# Designing a nanobody against the ATP synthase epsilon chain

The target is the ATP synthase epsilon chain from Actinomycetota.

Target sequence: MATPFRVDVVSPDATVWSGDAEMVVANTPEGQLGIMANHEPLMATLRTGAVVVKGADGRTAVIGVNGGFLQVVDNRVTLLTDRAEISESDDRTVAAKLAETLEADEQEHAAESASSPGGGDAERE

Starting nanobody, numbered sequentially rather than by an antibody scheme: QVQLVESGGGLVQPGGSLRLSCAASGSISYIYGIGWYRQAPGEQRESVASMNDLGSTYYADSVKGRFTISRDNAKNTVALQMNSLKPEDTAVYYCHAIILTSKRIREYWGQGTQVTVSS

A model of the two together, with the target as the first chain:
Amino acid sequence: MATPFRVDVVSPDATVWSGDAEMVVANTPEGQLGIMANHEPLMATLRTGAVVVKGADGRTAVIGVNGGFLQVVDNRVTLLTDRAEISESDDRTVAAKLAETLEADEQEHAAESASSPGGGDAERE
Amino acid sequence: QVQLVESGGGLVQPGGSLRLSCAASGSISYIYGIGWYRQAPGEQRESVASMNDLGSTYYADSVKGRFTISRDNAKNTVALQMNSLKPEDTAVYYCHAIILTSKRIREYWGQGTQVTVSS
Repeated sequence: MATPFRVDVVSPDATVWSGDAEMVVANTPEGQLGIMANHEPLMATLRTGAVVVKGADGRTAVIGVNGGFLQVVDNRVTLLTDRAEISESDDRTVAAKLAETLEADEQEHAAESASSPGGGDAERE
Repeated sequence: QVQLVESGGGLVQPGGSLRLSCAASGSISYIYGIGWYRQAPGEQRESVASMNDLGSTYYADSVKGRFTISRDNAKNTVALQMNSLKPEDTAVYYCHAIILTSKRIREYWGQGTQVTVSS
């Protein structure tokens, strides 16, 4: 058995989901990211889509997130997102439906346009 | 409406110290994480030090034991104490934070402050 670690999914209104996990798989702009116990500290941006949590109890949870951020520190993973949609089912159809809902929501938020100041570093020459 | 403003950069000799400060202002409901990145000419921006809302800290291997991040929640400020500075620490240092404003969680960056370590 893999060593479990804590996962929290936090939205502006509440901690939406918490549980112990053996693995978290998330998508970042740079690719898919897998996190297991004792992962080195990390801060990453999340793409809108499904985050897969393999729970310590052997069940898979799918957590749909509307973009956001992933923090790893002290053997804890925290997902920070504006919206989370949670399924305790590991059914692929449910996972695909959650991902589609979050993709549609992301397109809505992109139209409202919130930009990061960090983009300016591309101006080197 | 959130703004991060860095201060404290400058020119210092090797082995010297500097203290950077970052003040966060605007409609801030909560700060989930705050810290410092740096970027030297011709290099990618890298994380230097950070602190989450639970007080856990991260330091890059290259600065451990020399840099200390601290936070004053009453003033919405974060500081980076940089001791035993080396020429390789020369970079523009950026404050970065993940902040809840109204009902949205967003990242914010400061404009950067130059740190130069040179004889």

Every structure and every change in binding described here is a prediction, not a measurement.

## CDR2 beside target P41

We need a binder at least as good as the starting nanobody. Does the Y58I candidate clear that bar?

Result: Yes, and it is predicted to surpass it. In CDR2, the binder's Y58 rests against target P41. Isoleucine keeps that contact and also reaches target V73, so a branched aliphatic side chain may fit these nonpolar neighbours better than a flat ring. This candidate becomes the current lead.

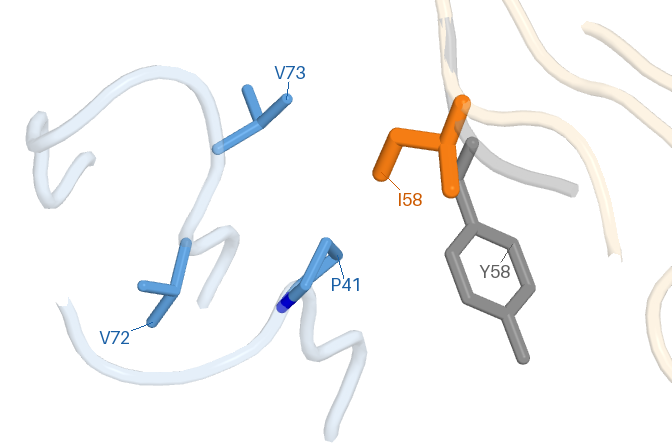
Y58I beside target P41, V72 and V73, with the old side chain in gray, the new one in orange and target residues in blue. Throughout, dashed lines are the polar contacts of just the one model drawn; the text follows the consensus of the predictions, so the two can differ.

## CDR1 and CDR3 around target L80 and P12

Does Y32N + E107Y lose or gain affinity relative to the current lead?

Result: It loses a great deal of predicted affinity. In the lead, Y32 of CDR1 touches target L80, and E107 of CDR3 lies against target F69. The candidate cannot be placed reliably on the target, so its contacts are unknown, and neither substitution can be blamed alone.

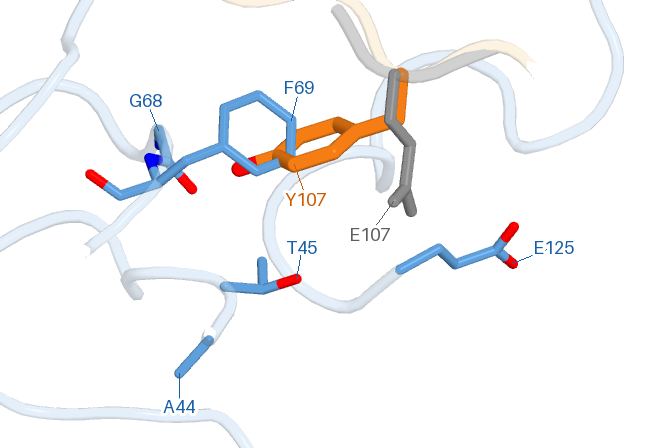
E107Y, laid onto the lead's pose, with target A44, T45, G68, F69 and E125.

What is your best estimate: does I105L strengthen, weaken or preserve binding?

Result: It weakens binding sharply, by this prediction. The binder's I105, in CDR3, nestles among target P12, F69, L80 and T81, while its backbone hydrogen-bonds to target D82. With leucine, no dependable pose emerges. The two side chains share their size and hydrophobic character but branch differently, which suggests that shape matters here.

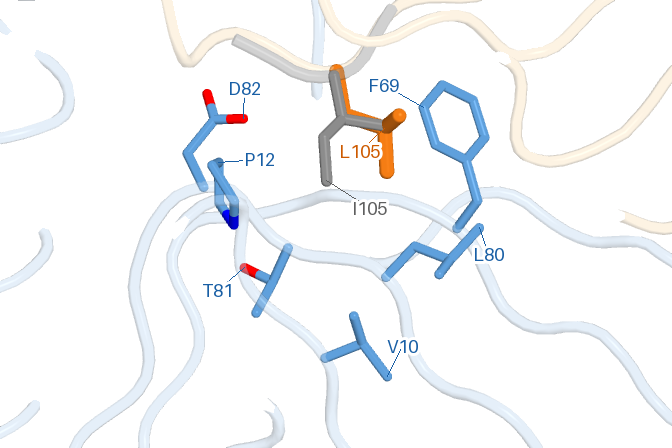
I105L, laid onto the lead's pose, with target V10, P12, F69, L80, T81 and D82.

Is I58L + I105K at least as good as the current lead?

Result: No, it is predicted to fall far short, and its placement is uncertain. One substitution reshapes the side chain that meets target P41 and V73; the other brings a charge to the largely nonpolar site around target F69 and L80. Burying lysine is probably costly, but the two effects are not separated.

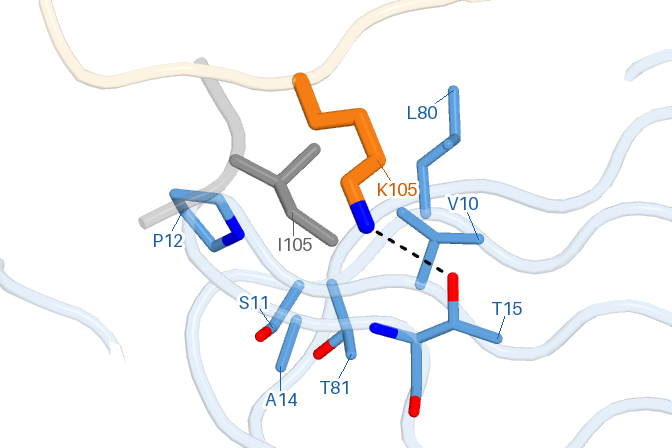
I105K with target V10, S11, P12, A14, T15, L80 and T81.

Does L100A lose or gain affinity against the current lead?

Result: It gains predicted affinity. The binder's L100, in CDR3, leans on target P12, which alanine only grazes. Meanwhile, binder Y32 picks up a contact with target V10. A smaller side chain may let the neighbouring loop settle closer, though the contacts at position 100 do not themselves explain the gain. The current lead is now Y58I + L100A.

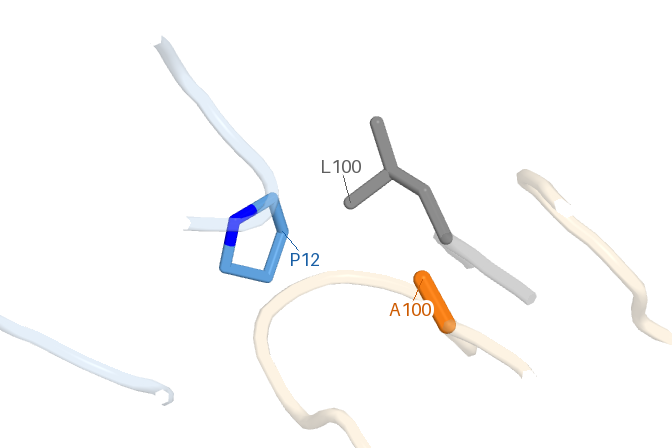
L100A beside target P12.

## The charged edges at target D74, R76 and D82

Would you expect S56E + E107Q to strengthen, weaken or preserve binding?

Result: It weakens binding in the model. The binder's S56, in CDR2, touches target V73 and hydrogen-bonds to target D74. Glutamate forms a salt bridge with target R76, but gives up that hydrogen bond and puts a negative charge near D74. Binder Q107 still meets target F69 and removes a like-charge pairing with target E125. The pose also shifts, further blurring each substitution's share.

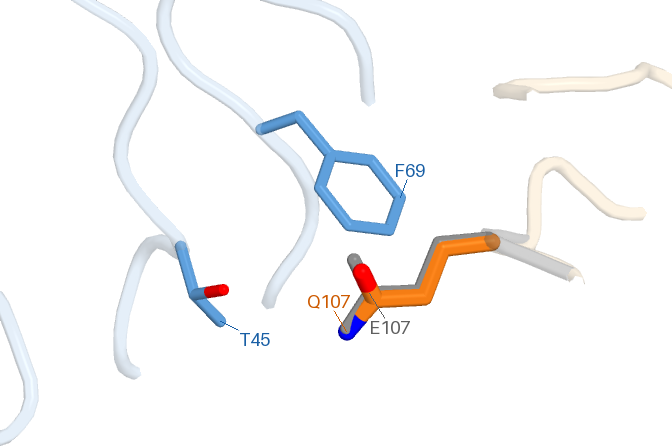
E107Q with target T45 and F69, the earlier binder laid onto the new pose.

Does S56E alone meet the standard of the current lead?

Result: No, its predicted binding falls short. Glutamate again pairs with target R76 while pressing against target D74. Repulsion and the loss of serine's hydrogen bond appear to outweigh the salt bridge: a new charge feels all its neighbours, including the unfavorable ones.

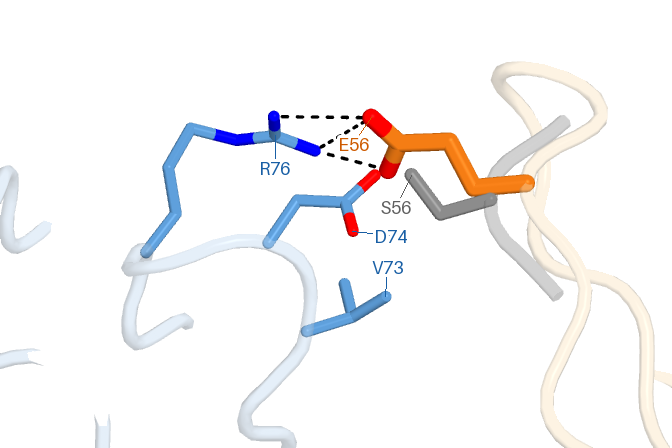
S56E with target V73, D74 and R76.

Is affinity lost or gained with Y32S + R106G?

Result: Much of the predicted affinity is lost. In the lead, Y32 covers target V10 and L80, and R106 of CDR3 forms a salt bridge with target D82. Serine offers little nonpolar surface, and glycine has no side chain to pair with a charge. Either change could be responsible, and there is no trustworthy pose to inspect.

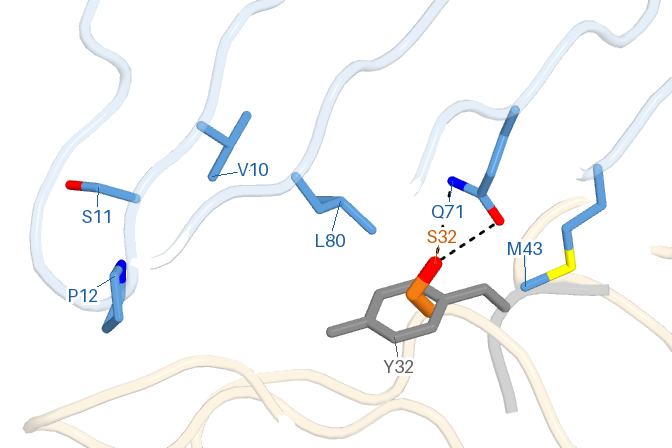
Y32S with target V10, S11, P12, M43, Q71 and L80.

## The strand surface around target M43 and F69

By your estimate, does G33I + E107Q strengthen, weaken or preserve binding?

Result: It strengthens predicted binding. The binder's G33, in CDR1, has no consistent contact, whereas isoleucine reaches target M43 and Q71, plausibly filling unused space. Binder Q107 stays against target F69 without the like charge near target E125, and binder I105 adds a contact with target S11. This comparison alone cannot divide the credit. Both substitutions join the current lead.

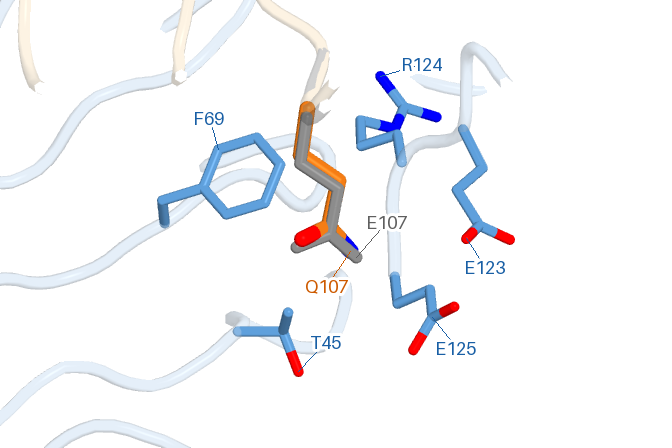
E107Q with target T45, F69, E123, R124 and E125.

The bar is now G33I + Y58I + L100A + E107Q. Does adding I105H clear it?

Result: No, it falls far short in the prediction. Histidine keeps most of isoleucine's contacts, exchanging the packing against target T81 for a hydrogen bond to that residue's backbone. However, the pose moves: binder A100 closes on target P12, and binder R106 loses its salt bridge to target D82. Accommodating a polar ring seems to cost more than the new bond returns.

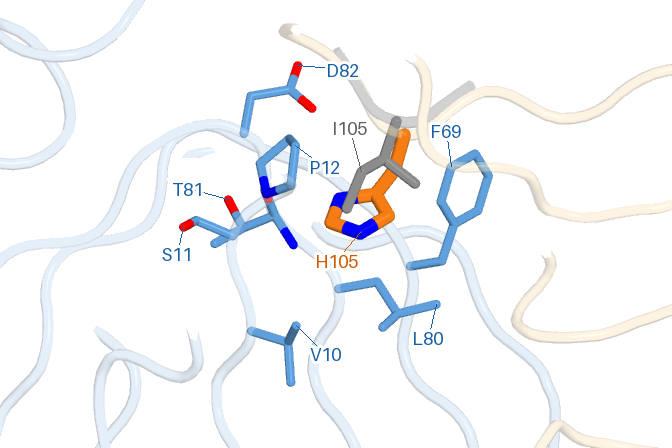
I105H with target V10, S11, P12, F69, L80, T81 and D82.

## CDR2 at target Q71 and CDR3 at target F69

Does N52D lose or gain affinity relative to the current lead?

Result: Neither, as computed. The binder's N52, in CDR2, hydrogen-bonds to target Q71. Aspartate keeps this bond and adds a salt bridge to target R76. Binder S56 also gains a hydrogen bond to R76, and binder R104 meets target H109. The extra contacts bring no clear benefit, perhaps because stripping water from a charge offsets them. The lead keeps N52.

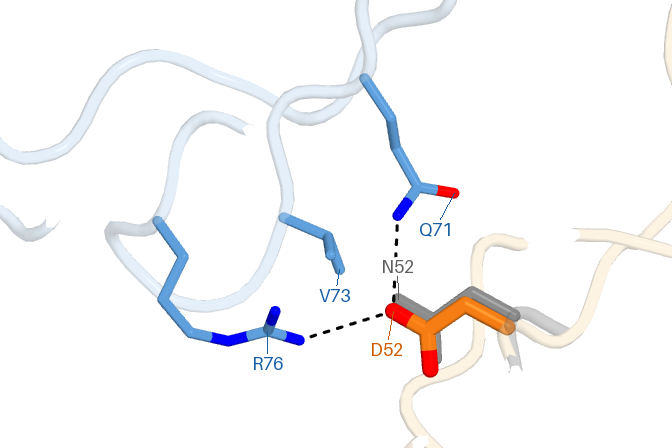
N52D with target Q71, V73 and R76.

Will I105E strengthen, weaken or preserve binding?

Result: It greatly weakens modelled binding, leaving no reliable pose. A carboxylate is probably ill suited to the site that isoleucine fills among target P12, F69 and L80, and nearby target D82 could repel it. Since leucine also fares badly, the preference appears to involve shape as well as polarity.

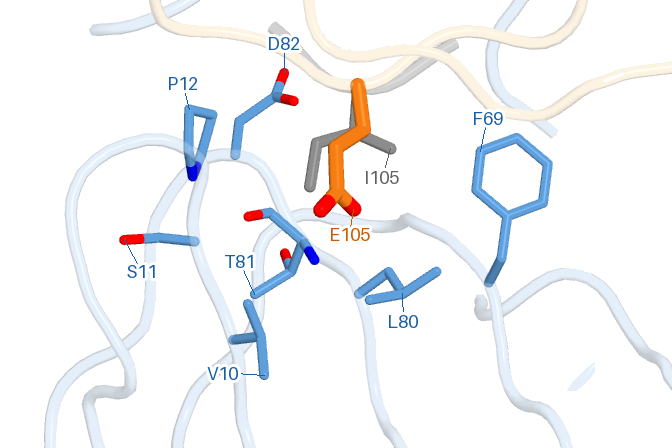
I105E, laid onto the lead's pose, with target V10, S11, P12, F69, L80, T81 and D82.

Is Q107E, which restores the original glutamate, at least as good as the current lead?

Result: Yes, it is predicted to roughly match it. Both side chains lie against target F69. Because this candidate retains I33, the earlier gain from G33I + E107Q most likely comes from G33I. The lead keeps Q107.

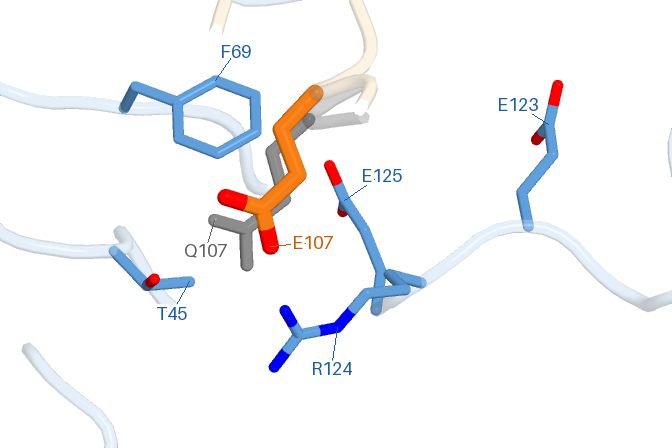
Q107E with target T45, F69, E123, R124 and E125.

## CDR2 and CDR1 along the target's strands

Does the N52L candidate lose or gain affinity?

Result: It suffers a large predicted loss. Leucine touches target Q71 and V73 but cannot make asparagine's hydrogen bond to Q71, and binder S56 loses its contact with V73. Asparagine and aspartate both make that bond and fare alike, so this position seems to need a small polar side chain.

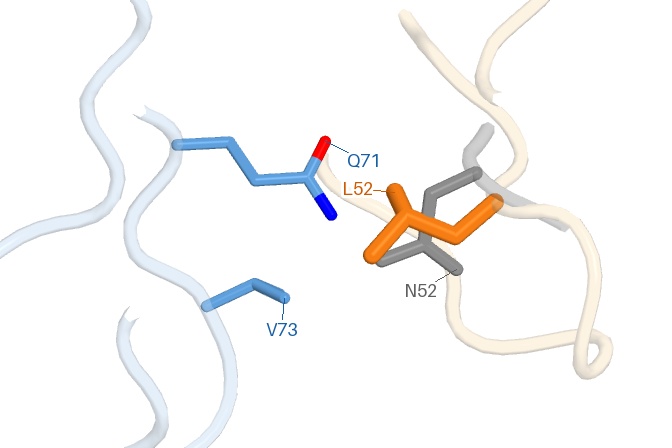
N52L with target Q71 and V73.

What would you estimate for Y32A + S56E: stronger, weaker or unchanged binding?

Result: Far weaker, by this prediction. Binder A32 still touches target L80 but no longer reaches V10, and binder E56 again lies beside both D74 and R76 of the target. The pose shifts, with binder Y30 meeting target P12 and hydrogen-bonding to the backbone of target S11. S56E alone is a milder setback on an earlier lead, so losing the tyrosine ring may add to the damage.

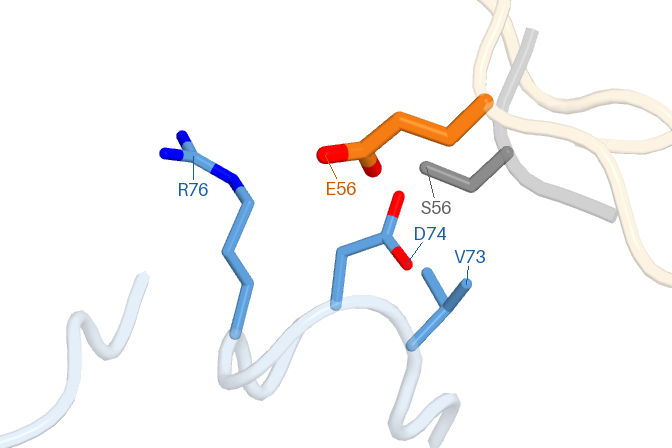
S56E with target V73, D74 and R76.

## The whole interface

The best design overall carries G33I + Y58I + L100A + E107Q. It is predicted to bind far better than the starting nanobody, and its interface is modelled with confidence.

Final sequence: QVQLVESGGGLVQPGGSLRLSCAASGSISYIYIIGWYRQAPGEQRESVASMNDLGSTIYADSVKGRFTISRDNAKNTVALQMNSLKPEDTAVYYCHAIIATSKRIRQYWGQGTQVTVSS

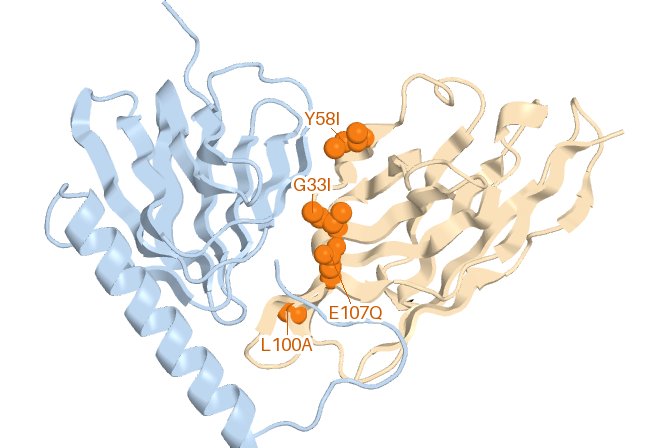
The final complex, with the target in pale blue, the binder in pale orange and the side chains that differ from the start as orange spheres.

What does this target want from a binder? The predictions favor well-fitted nonpolar side chains across its strands and adjoining loops. Binder I105, among target P12, F69, L80 and T81, is the clearest case, since every candidate that replaces it does far worse. Isoleucine also suits binder position 58, against target P41 and V73, and position 33, against target M43 and Q71. More bulk is not always favored: at binder position 100, alanine outperforms leucine.

Around that core, the predictions favor small hydrogen-bonding side chains on the binder: asparagine or aspartate at 52 for target Q71, and serine at 56 for target D74. Binder position 107 accepts glutamine or glutamate. Keeping binder Y32 over target V10 and L80, and binder R106 paired with target D82, looks prudent, although neither is changed in isolation.

The binder substitutions to avoid, by these predictions, are glutamate at 56, leucine at 52, and a polar, charged or differently branched side chain at 105.